# Editing a nanobody against an ASCH domain-containing protein

The target is an ASCH domain-containing protein from Bacteria candidate phyla.

Target sequence: MVQAPNRTSVYKVNPNHNKYTIGFAPELVPLILSGEKFLTYRFGNKYDYIQAGDKINVLNSKNNKIIGEAIVTNKFWKQFKDLPQDLPGHETYIDIEHHRKVLSGYYAYIGREIQDDDLFLVFEFKLIK

Starting nanobody, numbered sequentially along the chain: EVQLQASGGGFVQPGGSLRLSCAASGATSGVKAMGWFRQAPGKEREFVSAINVMAIDIHYYADSVKGRFTISRDNSKNTVYLQMNSLRAEDTATYYCAWRLRLSSGEYKTYWGQGTQVTVSS

Computed backbone of the complex, before any changes:
């Protein structure tokens, strides 16, 4: 079920050995480093263990290089049809069908196209260093 | 109001090349994305390629055209291009360009060109 951002659940940064990792397509890496990209949409519940306040390693998924660290500043669920299309911090697509094709490509292992009611985790994050 | 003029279509043999152009008239300072879609008779319009305009351009391609088509743009001419190489019969379609802008009101709007016909025939 889609959930609005919850600012009252901000968690403290955990500096221990259990840093989490989120991978990004190499074409998105420069946008993250510039601060222009600070939202990411993730199909399904794979990353549901990550909470606001957690630290993550930002990984270039093609070469497996850590490009930086970030703090997750917000977490919520959205159905695909309700994903923010025109917000600062995320790349803009020409229309919902363009977005569907891009996400269907990223998630081709599902064996079908992304549907309107598919659930996505939305993470807002901020680079630390 | 932004108006888009697509051109460069035509008749070509399989294996040939064409370059499509889409010129925008009007204010383009708010452009966020530009790209190409195509529609063959009796089929739904399908995505071909796009550029997301951010600090750097991000290029996207449909799987069916990767390695054969290249999207590019020229900011000084307010024009997006589609270089189509190694054309196949299944590339036959009307090709439509589209631009998405953030207007001064803050509203996002997508503008569509009238299309240009590409015919790849044996």
């Amino acid at each position: 079920m889609v959930q609005a951002p919850n600012r009252t659940s901000v968690y403290k940064v955990n500096p221990n050995h259990n840093k989490y990792t989120i991978g990004f397509a190499p074409e998105l890496v420069p946008l993250i480093l510039s601060g222009e990209k600070f939202l990411t949409y993730r199909f399904g519940n794979k990353y549901d263990y990550i909470q606001a306040g957690d630290k993550i390693n930002v990984l270039n998924s093609k070469n497996n290089k850590i490009i930086g660290e970030a703090i997750v500043t917000n977490k919520f669920w959205k159905q695909f049809k309700d994903l923010p299309q025109d917000l600062p911090g995320h790349e803009t697509y020409i229309d919902i069908e363009h977005h569907r094709k891009v996400l269907s490509g990223y998630y081709a292992y599902i064996g079908r196209e992304i549907q309107d009611d598919d659930l996505f985790l939305v993470f807002e994050f901020k680079l630390i260093k | 109001e932004v108006q888009l003029q697509a051109s460069g279509g035509g008749f070509v043999q399989p294996g040939g090349s064409l370059r499509l152009s889409c010129a925008a008239s009007g204010a383009t300072s708010g452009v966020k994305a530009m790209g190409w879609f195509r529609q063959a008779p009796g089929k739904e319009r399908e995505f071909v390629s796009a550029i997301n305009v951010m600090a750097i351009d991000i290029h996207y391609y449909a799987d069916s055209v990767k390695g054969r088509f290249t999207i590019s743009r020229d900011n000084s001419k307010n024009t997006v291009y589609l270089q189509m190489n190694s054309l196949r019969a299944e590339d036959t379609a009307t090709y439509y360009c589209a631009w998405r802008l953030r207007l001064s009101s803050g509203e996002y709007k997508t503008y569509w060109g009238q299309g240009t016909q590409v015919t790849v025939s044996s």

Every structure and outcome here reflects a computed view of the interface, not a laboratory measurement.

## Step 1: I56->L

Problem: Would the I56->L variant be predicted to lose grip on the target?

Solution: No, its predicted grip tightens greatly, and it becomes the running best. In CDR2, I56 rests against target P30, while L56 has no lasting partner. The benefit may be indirect: binder K32 gains a salt bridge to target E36, A33 meets target I94, and N52 hydrogen-bonds to target H98, although binder M54 and A55 lose contacts.

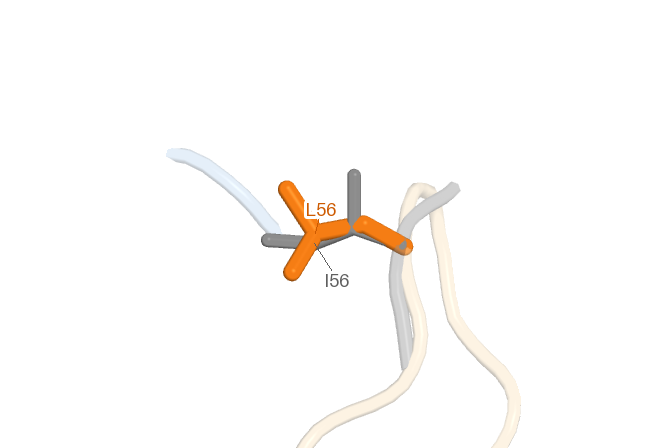
I56->L, with the old side chain gray and the new orange; target residues, blue in close-ups, are too distant to appear. Only one of the repeated predictions is pictured each time, with dashes for its possible hydrogen bonds; the text goes by what most predictions agree on, which may be fewer bonds.

## Step 2: A33->M and R100->K

Problem: Is predicted binding preserved, improved or reduced following A33->M and R100->K?

Solution: Sharply reduced, with no reliable placement on the target. Binder A33 and R100 both contact target I94, and R100 hydrogen-bonds to target Q85, T92 and Y93. Methionine may crowd the site, or lysine may fail to replace arginine's branching network.

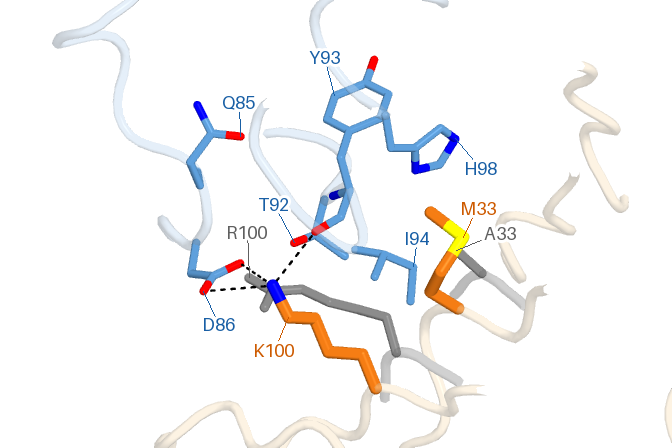
A33->M and R100->K beside target Q85, T92, Y93 and I94.

## Step 3: N52->D and T110->N

Problem: Were the binder to carry N52->D and T110->N, how would it fare?

Solution: Likely on par with the running best, so neither edit is kept. Binder D52 retains contact with target Y93 and H98 but drops the bond to target T92's backbone. Binder N110 still hydrogen-bonds to target I94's backbone. Similar polar groups seem tolerated here.

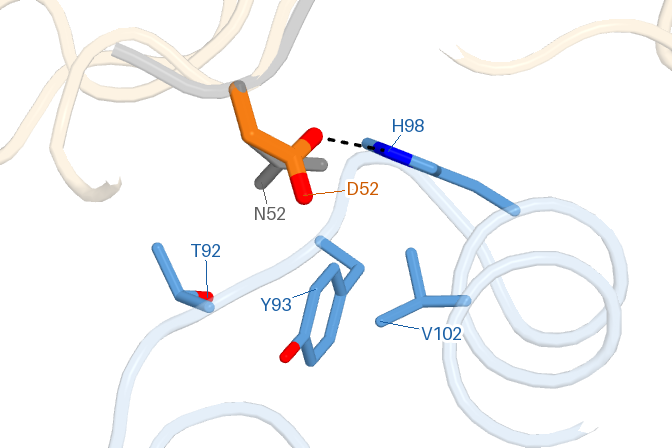
N52->D among target T92, Y93, H98 and V102.

## Step 4: G35->S and A98->S

Problem: Is predicted binding preserved with G35->S and A98->S?

Solution: No, it falls steeply, and the docking becomes uncertain. Binder G35 grazes target I94, and binder A98 sits against it. Added hydroxyls plausibly suit this hydrophobic neighbor poorly, though either edit could be responsible.

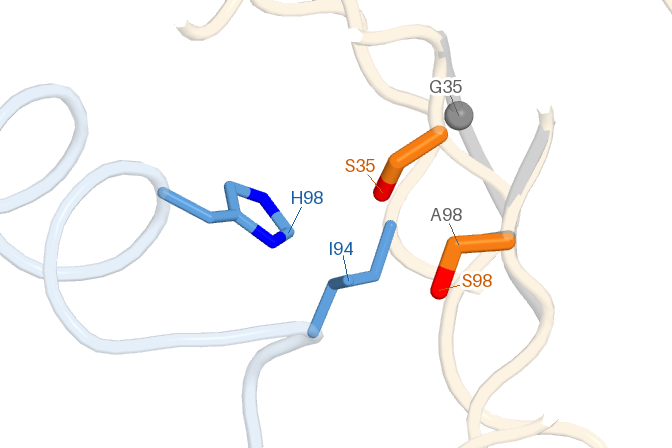
G35->S and A98->S near target I94 and H98.

## Step 5: N52->L and I58->V

Problem: How does the variant with N52->L and I58->V fare?

Solution: It is predicted to fare far worse. Binder L52 touches target E91 and Y93 but cannot reproduce asparagine's hydrogen bonds to target T92 and H98. Binder V58 preserves the contact with target E27, so suspicion falls on position 52, without proof.

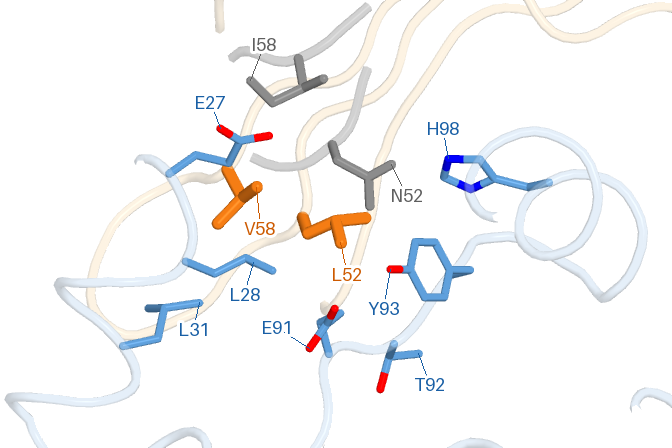
N52->L and I58->V with target E27, E91, T92, Y93 and H98.

## Step 6: K32->R and Y108->H

Problem: Would K32->R with Y108->H loosen the modelled grip?

Solution: Yes, greatly, and the binder shifts. Despite keeping the positive charge, binder R32 loses the salt bridge to target E36. Binder H108 still meets target D86 but no longer T92, perhaps because its ring is smaller.

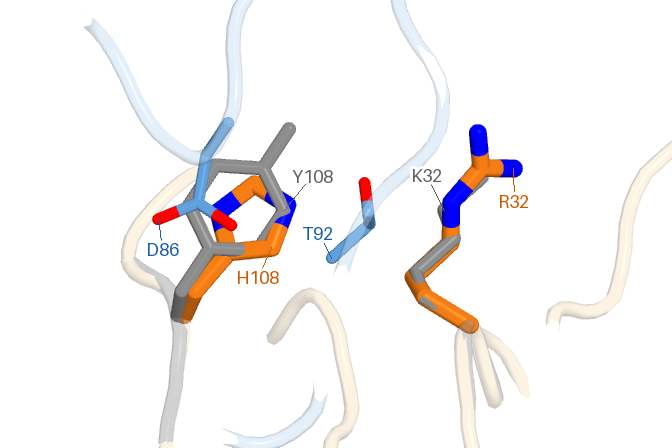
K32->R and Y108->H beside target D86 and T92.

## Step 7: A33->G and Y108->T

Problem: Do A33->G and Y108->T preserve, improve or reduce predicted binding?

Solution: They reduce it severely, leaving no dependable pose. Glycine removes the methyl lying against target I94, and threonine removes the ring spanning target D86 and T92. Either loss of packing could matter.

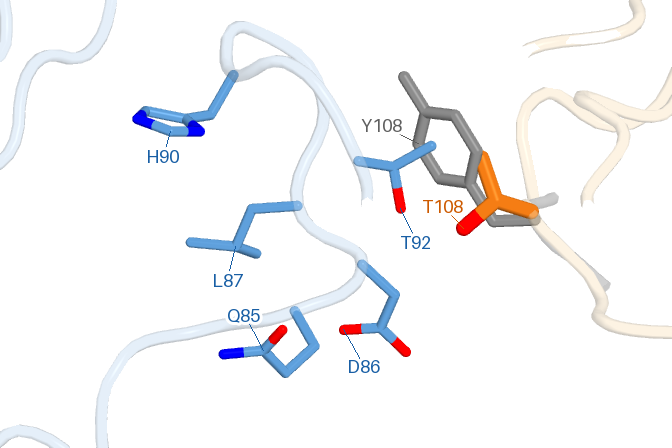
Y108->T near target D86, L87 and T92.

## Step 8: R100->K and Y108->T

Problem: How would a binder carrying R100->K and Y108->T fare?

Solution: Likely far worse than the running best. In a shifted pose, binder K100 bonds to target Y93's backbone but lacks arginine's bonds to target Q85 and T92. Binder T108 gains a hydrogen bond to target D86 while leaving T92, which apparently does not compensate.

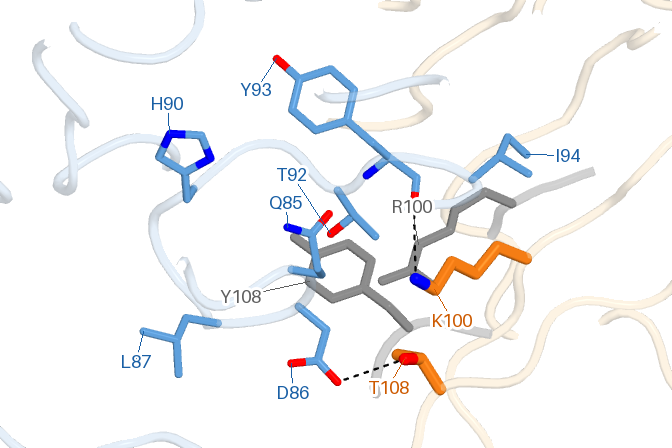
R100->K and Y108->T with target Q85, D86, T92 and Y93.

## Step 9: R102->V and T110->L

Problem: Is computed binding preserved with R102->V and T110->L?

Solution: No, it is greatly reduced, and no convincing complex forms. Binder R102 has no stable partner in the running best, whereas T110 hydrogen-bonds to target I94's backbone. Leucine's side chain cannot do that, making it the likelier, though unproven, cause.

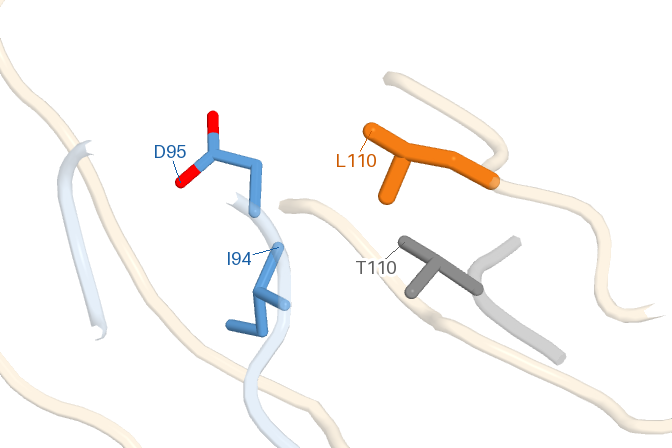
T110->L beside target I94 and D95.

## Step 10: A50->S

Problem: Briefly, how does A50->S compare with the running best?

Solution: It is predicted to fare much worse. Binder A50 nestles against target H98. Serine hydrogen-bonds to it instead, but the pose moves, separating binder N52 from target H98 and breaking binder K32's salt bridge. The new bond seems to cost more than it brings.

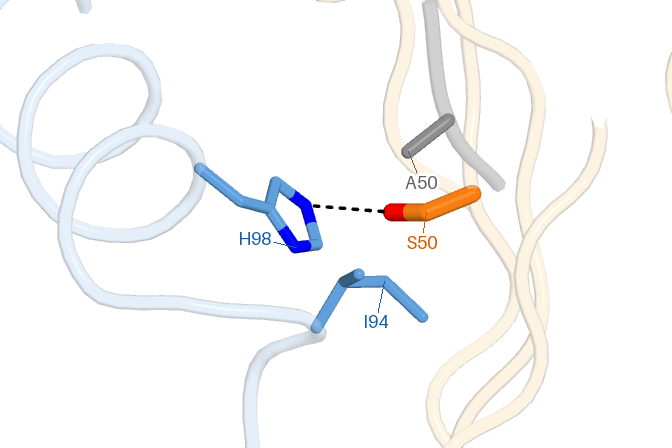
A50->S next to target I94 and H98.

## Step 11: K32->I

Problem: Would the K32->I variant be expected to lose grip?

Solution: Yes, its predicted grip loosens greatly. Isoleucine still touches target T92 but cannot pair with target E36. Binder R102 takes over that salt bridge, yet binder N52 loses its hydrogen bonds, suggesting that lysine helps seat the neighboring loop.

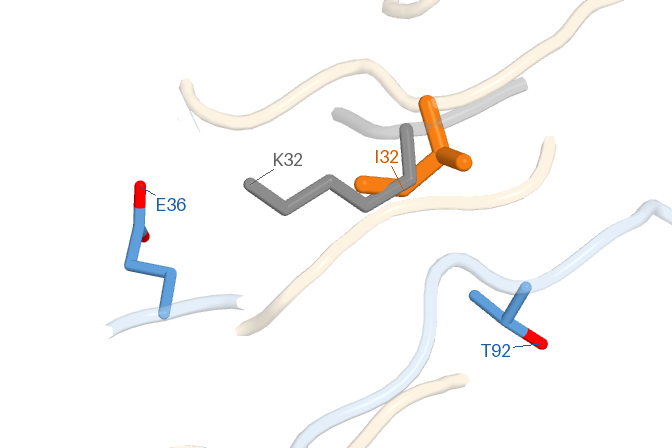
K32->I with target E36 and T92.

## Step 12: A55->L and E107->N

Problem: Is predicted binding preserved, improved or reduced following A55->L and E107->N?

Solution: Greatly improved, and both edits join I56->L in the running best. Where binder A55 meets target P30, L55 lies against target E27 and E91, probably along their carbon stems. Binder E107 has no persistent contact, while N107 brushes target D86, L87 and P88. Better packing, less repulsion from target D86, or both may explain the gain.

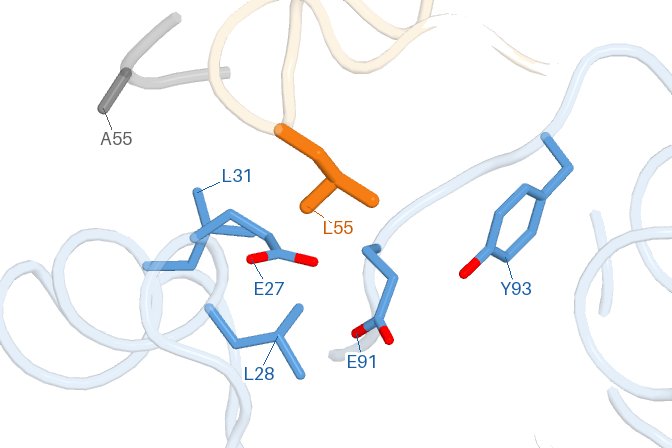
A55->L among target E27, L28, L31, E91 and Y93.

## Step 13: L55->W and R100->W

Problem: Were the binder to carry L55->W and R100->W, how would it fare?

Solution: Likely far worse, with its placement unresolved. Tryptophan may be too bulky beside target E27 and E91. At binder position 100, it also cannot supply arginine's hydrogen-bond network or its salt bridge to target D86.

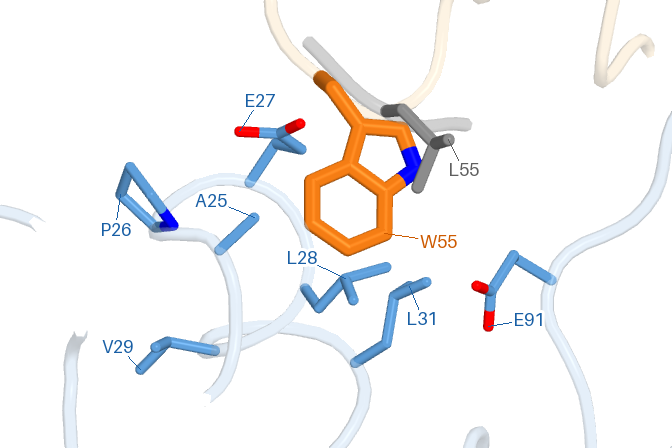
L55->W near target E27, L31 and E91.

## Step 14: L56->V and N107->E

Problem: Is modelled binding preserved with L56->V and N107->E?

Solution: No, it drops sharply. Binder position 56 moves from target E27 to L31, and binder L55 leaves target E27 and E91. The restored binder E107 loses the light touch on target D86, L87 and P88. Either disturbance could contribute.

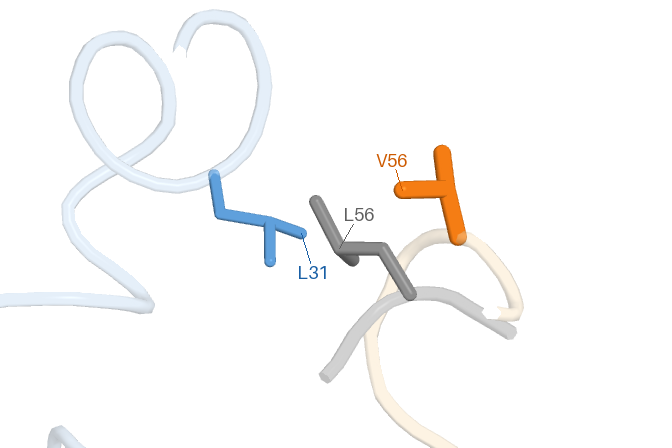
L56->V beside target L31.

## Step 15: L56->V

Problem: In short, how does L56->V fare by itself?

Solution: It is predicted to fare far worse, with no trustworthy pose, so this edit alone is enough to do harm. Binder L56 leans on target E27. Valine, like the original isoleucine, branches next to the backbone, which may disfavor the loop shape that leucine allows.

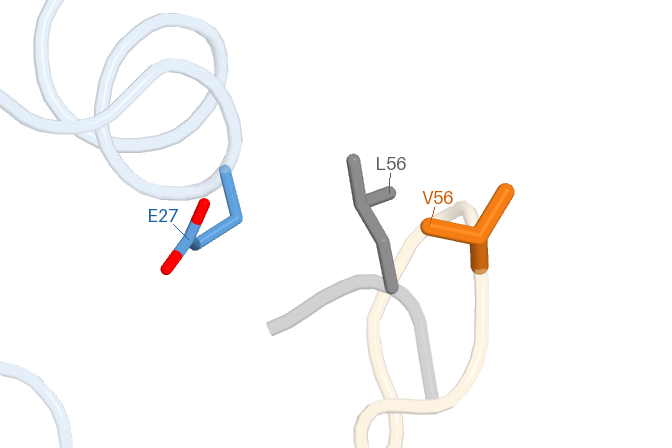
L56->V beside target E27.

## Step 16: L56->G and A98->Y

Problem: Would L56->G with A98->Y loosen the predicted grip?

Solution: Yes, drastically, and the binder's position becomes unclear. Glycine removes the side chain touching target E27. Tyrosine puts a large ring where binder A98 just reaches target I94, possibly crowding it. The two effects cannot be separated.

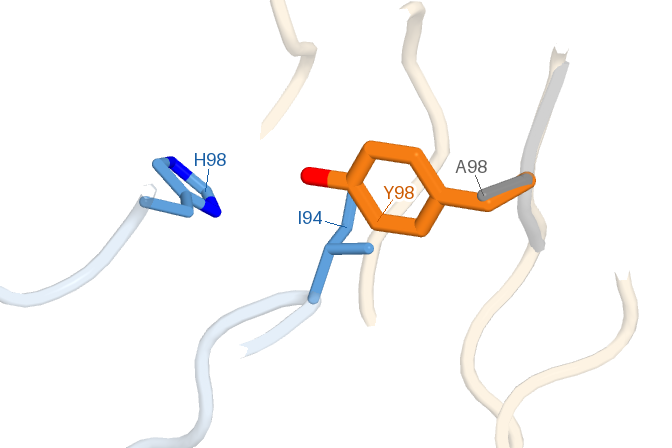
A98->Y near target I94 and H98.

## Step 17: L55->N

Problem: Does L55->N preserve, improve or reduce predicted binding?

Solution: It reduces it greatly, and no credible arrangement emerges. Asparagine is near leucine's size but polar, suggesting that the contact with target E27 and E91 depends on nonpolar surface despite their charges.

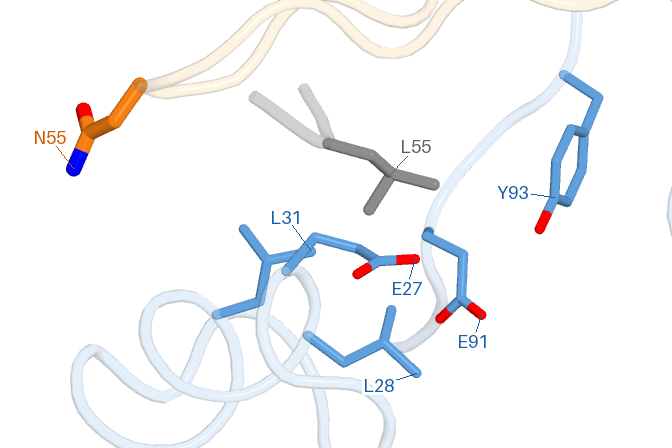
L55->N among target E27, L28, L31, E91 and Y93.

## Step 18: G35->D

Problem: How would a binder carrying G35->D fare?

Solution: Likely far worse than the running best, with no well-defined docking. Binder G35 only skims target I94, and aspartate probably forces bulk and charge into a tight, hydrophobic space.

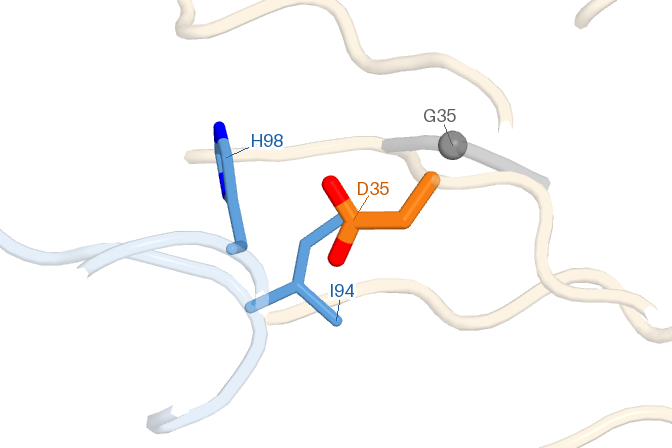
G35->D near target I94 and H98.

## The resulting design

The overall best carries I56->L, A55->L and E107->N. Its modelled interface is confident, and it is predicted to fare far better than the start.

Final sequence: EVQLQASGGGFVQPGGSLRLSCAASGATSGVKAMGWFRQAPGKEREFVSAINVMLLDIHYYADSVKGRFTISRDNSKNTVYLQMNSLRAEDTATYYCAWRLRLSSGNYKTYWGQGTQVTVSS

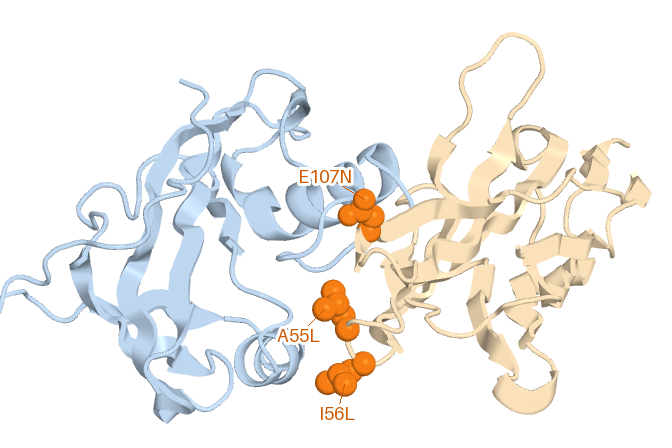
The final complex, with the target pale blue, the binder pale orange and the changed side chains as orange spheres.

## What this target wants

The predictions favor a binder that holds the target loop from Q85 to D95. Binder R100 supplies hydrogen bonds and a salt bridge, Y108 adds aromatic packing, and small polar residues at 52 and 110 bond to the loop's backbone. Target I94 lies against binder F37 and W112, with glycine favored at binder position 35 and alanine at 33 and 98. Much of this rests on paired edits, so individual roles are inferred.

The target helix bearing H98 and K101 meets binder F47, A50, Y60 and D63, with alanine favored over serine at 50. Near target E27, the predictions favor leucine at binder positions 55 and 56. Lysine is preferred at binder position 32, although R102 holds the final salt bridge to target E36, and a neutral residue at 107 may help near target D86.

On the binder, the predictions argue against charge at 35, a polar residue at 55, branching next to the backbone at 56, and new hydrogen bonds that displace existing ones.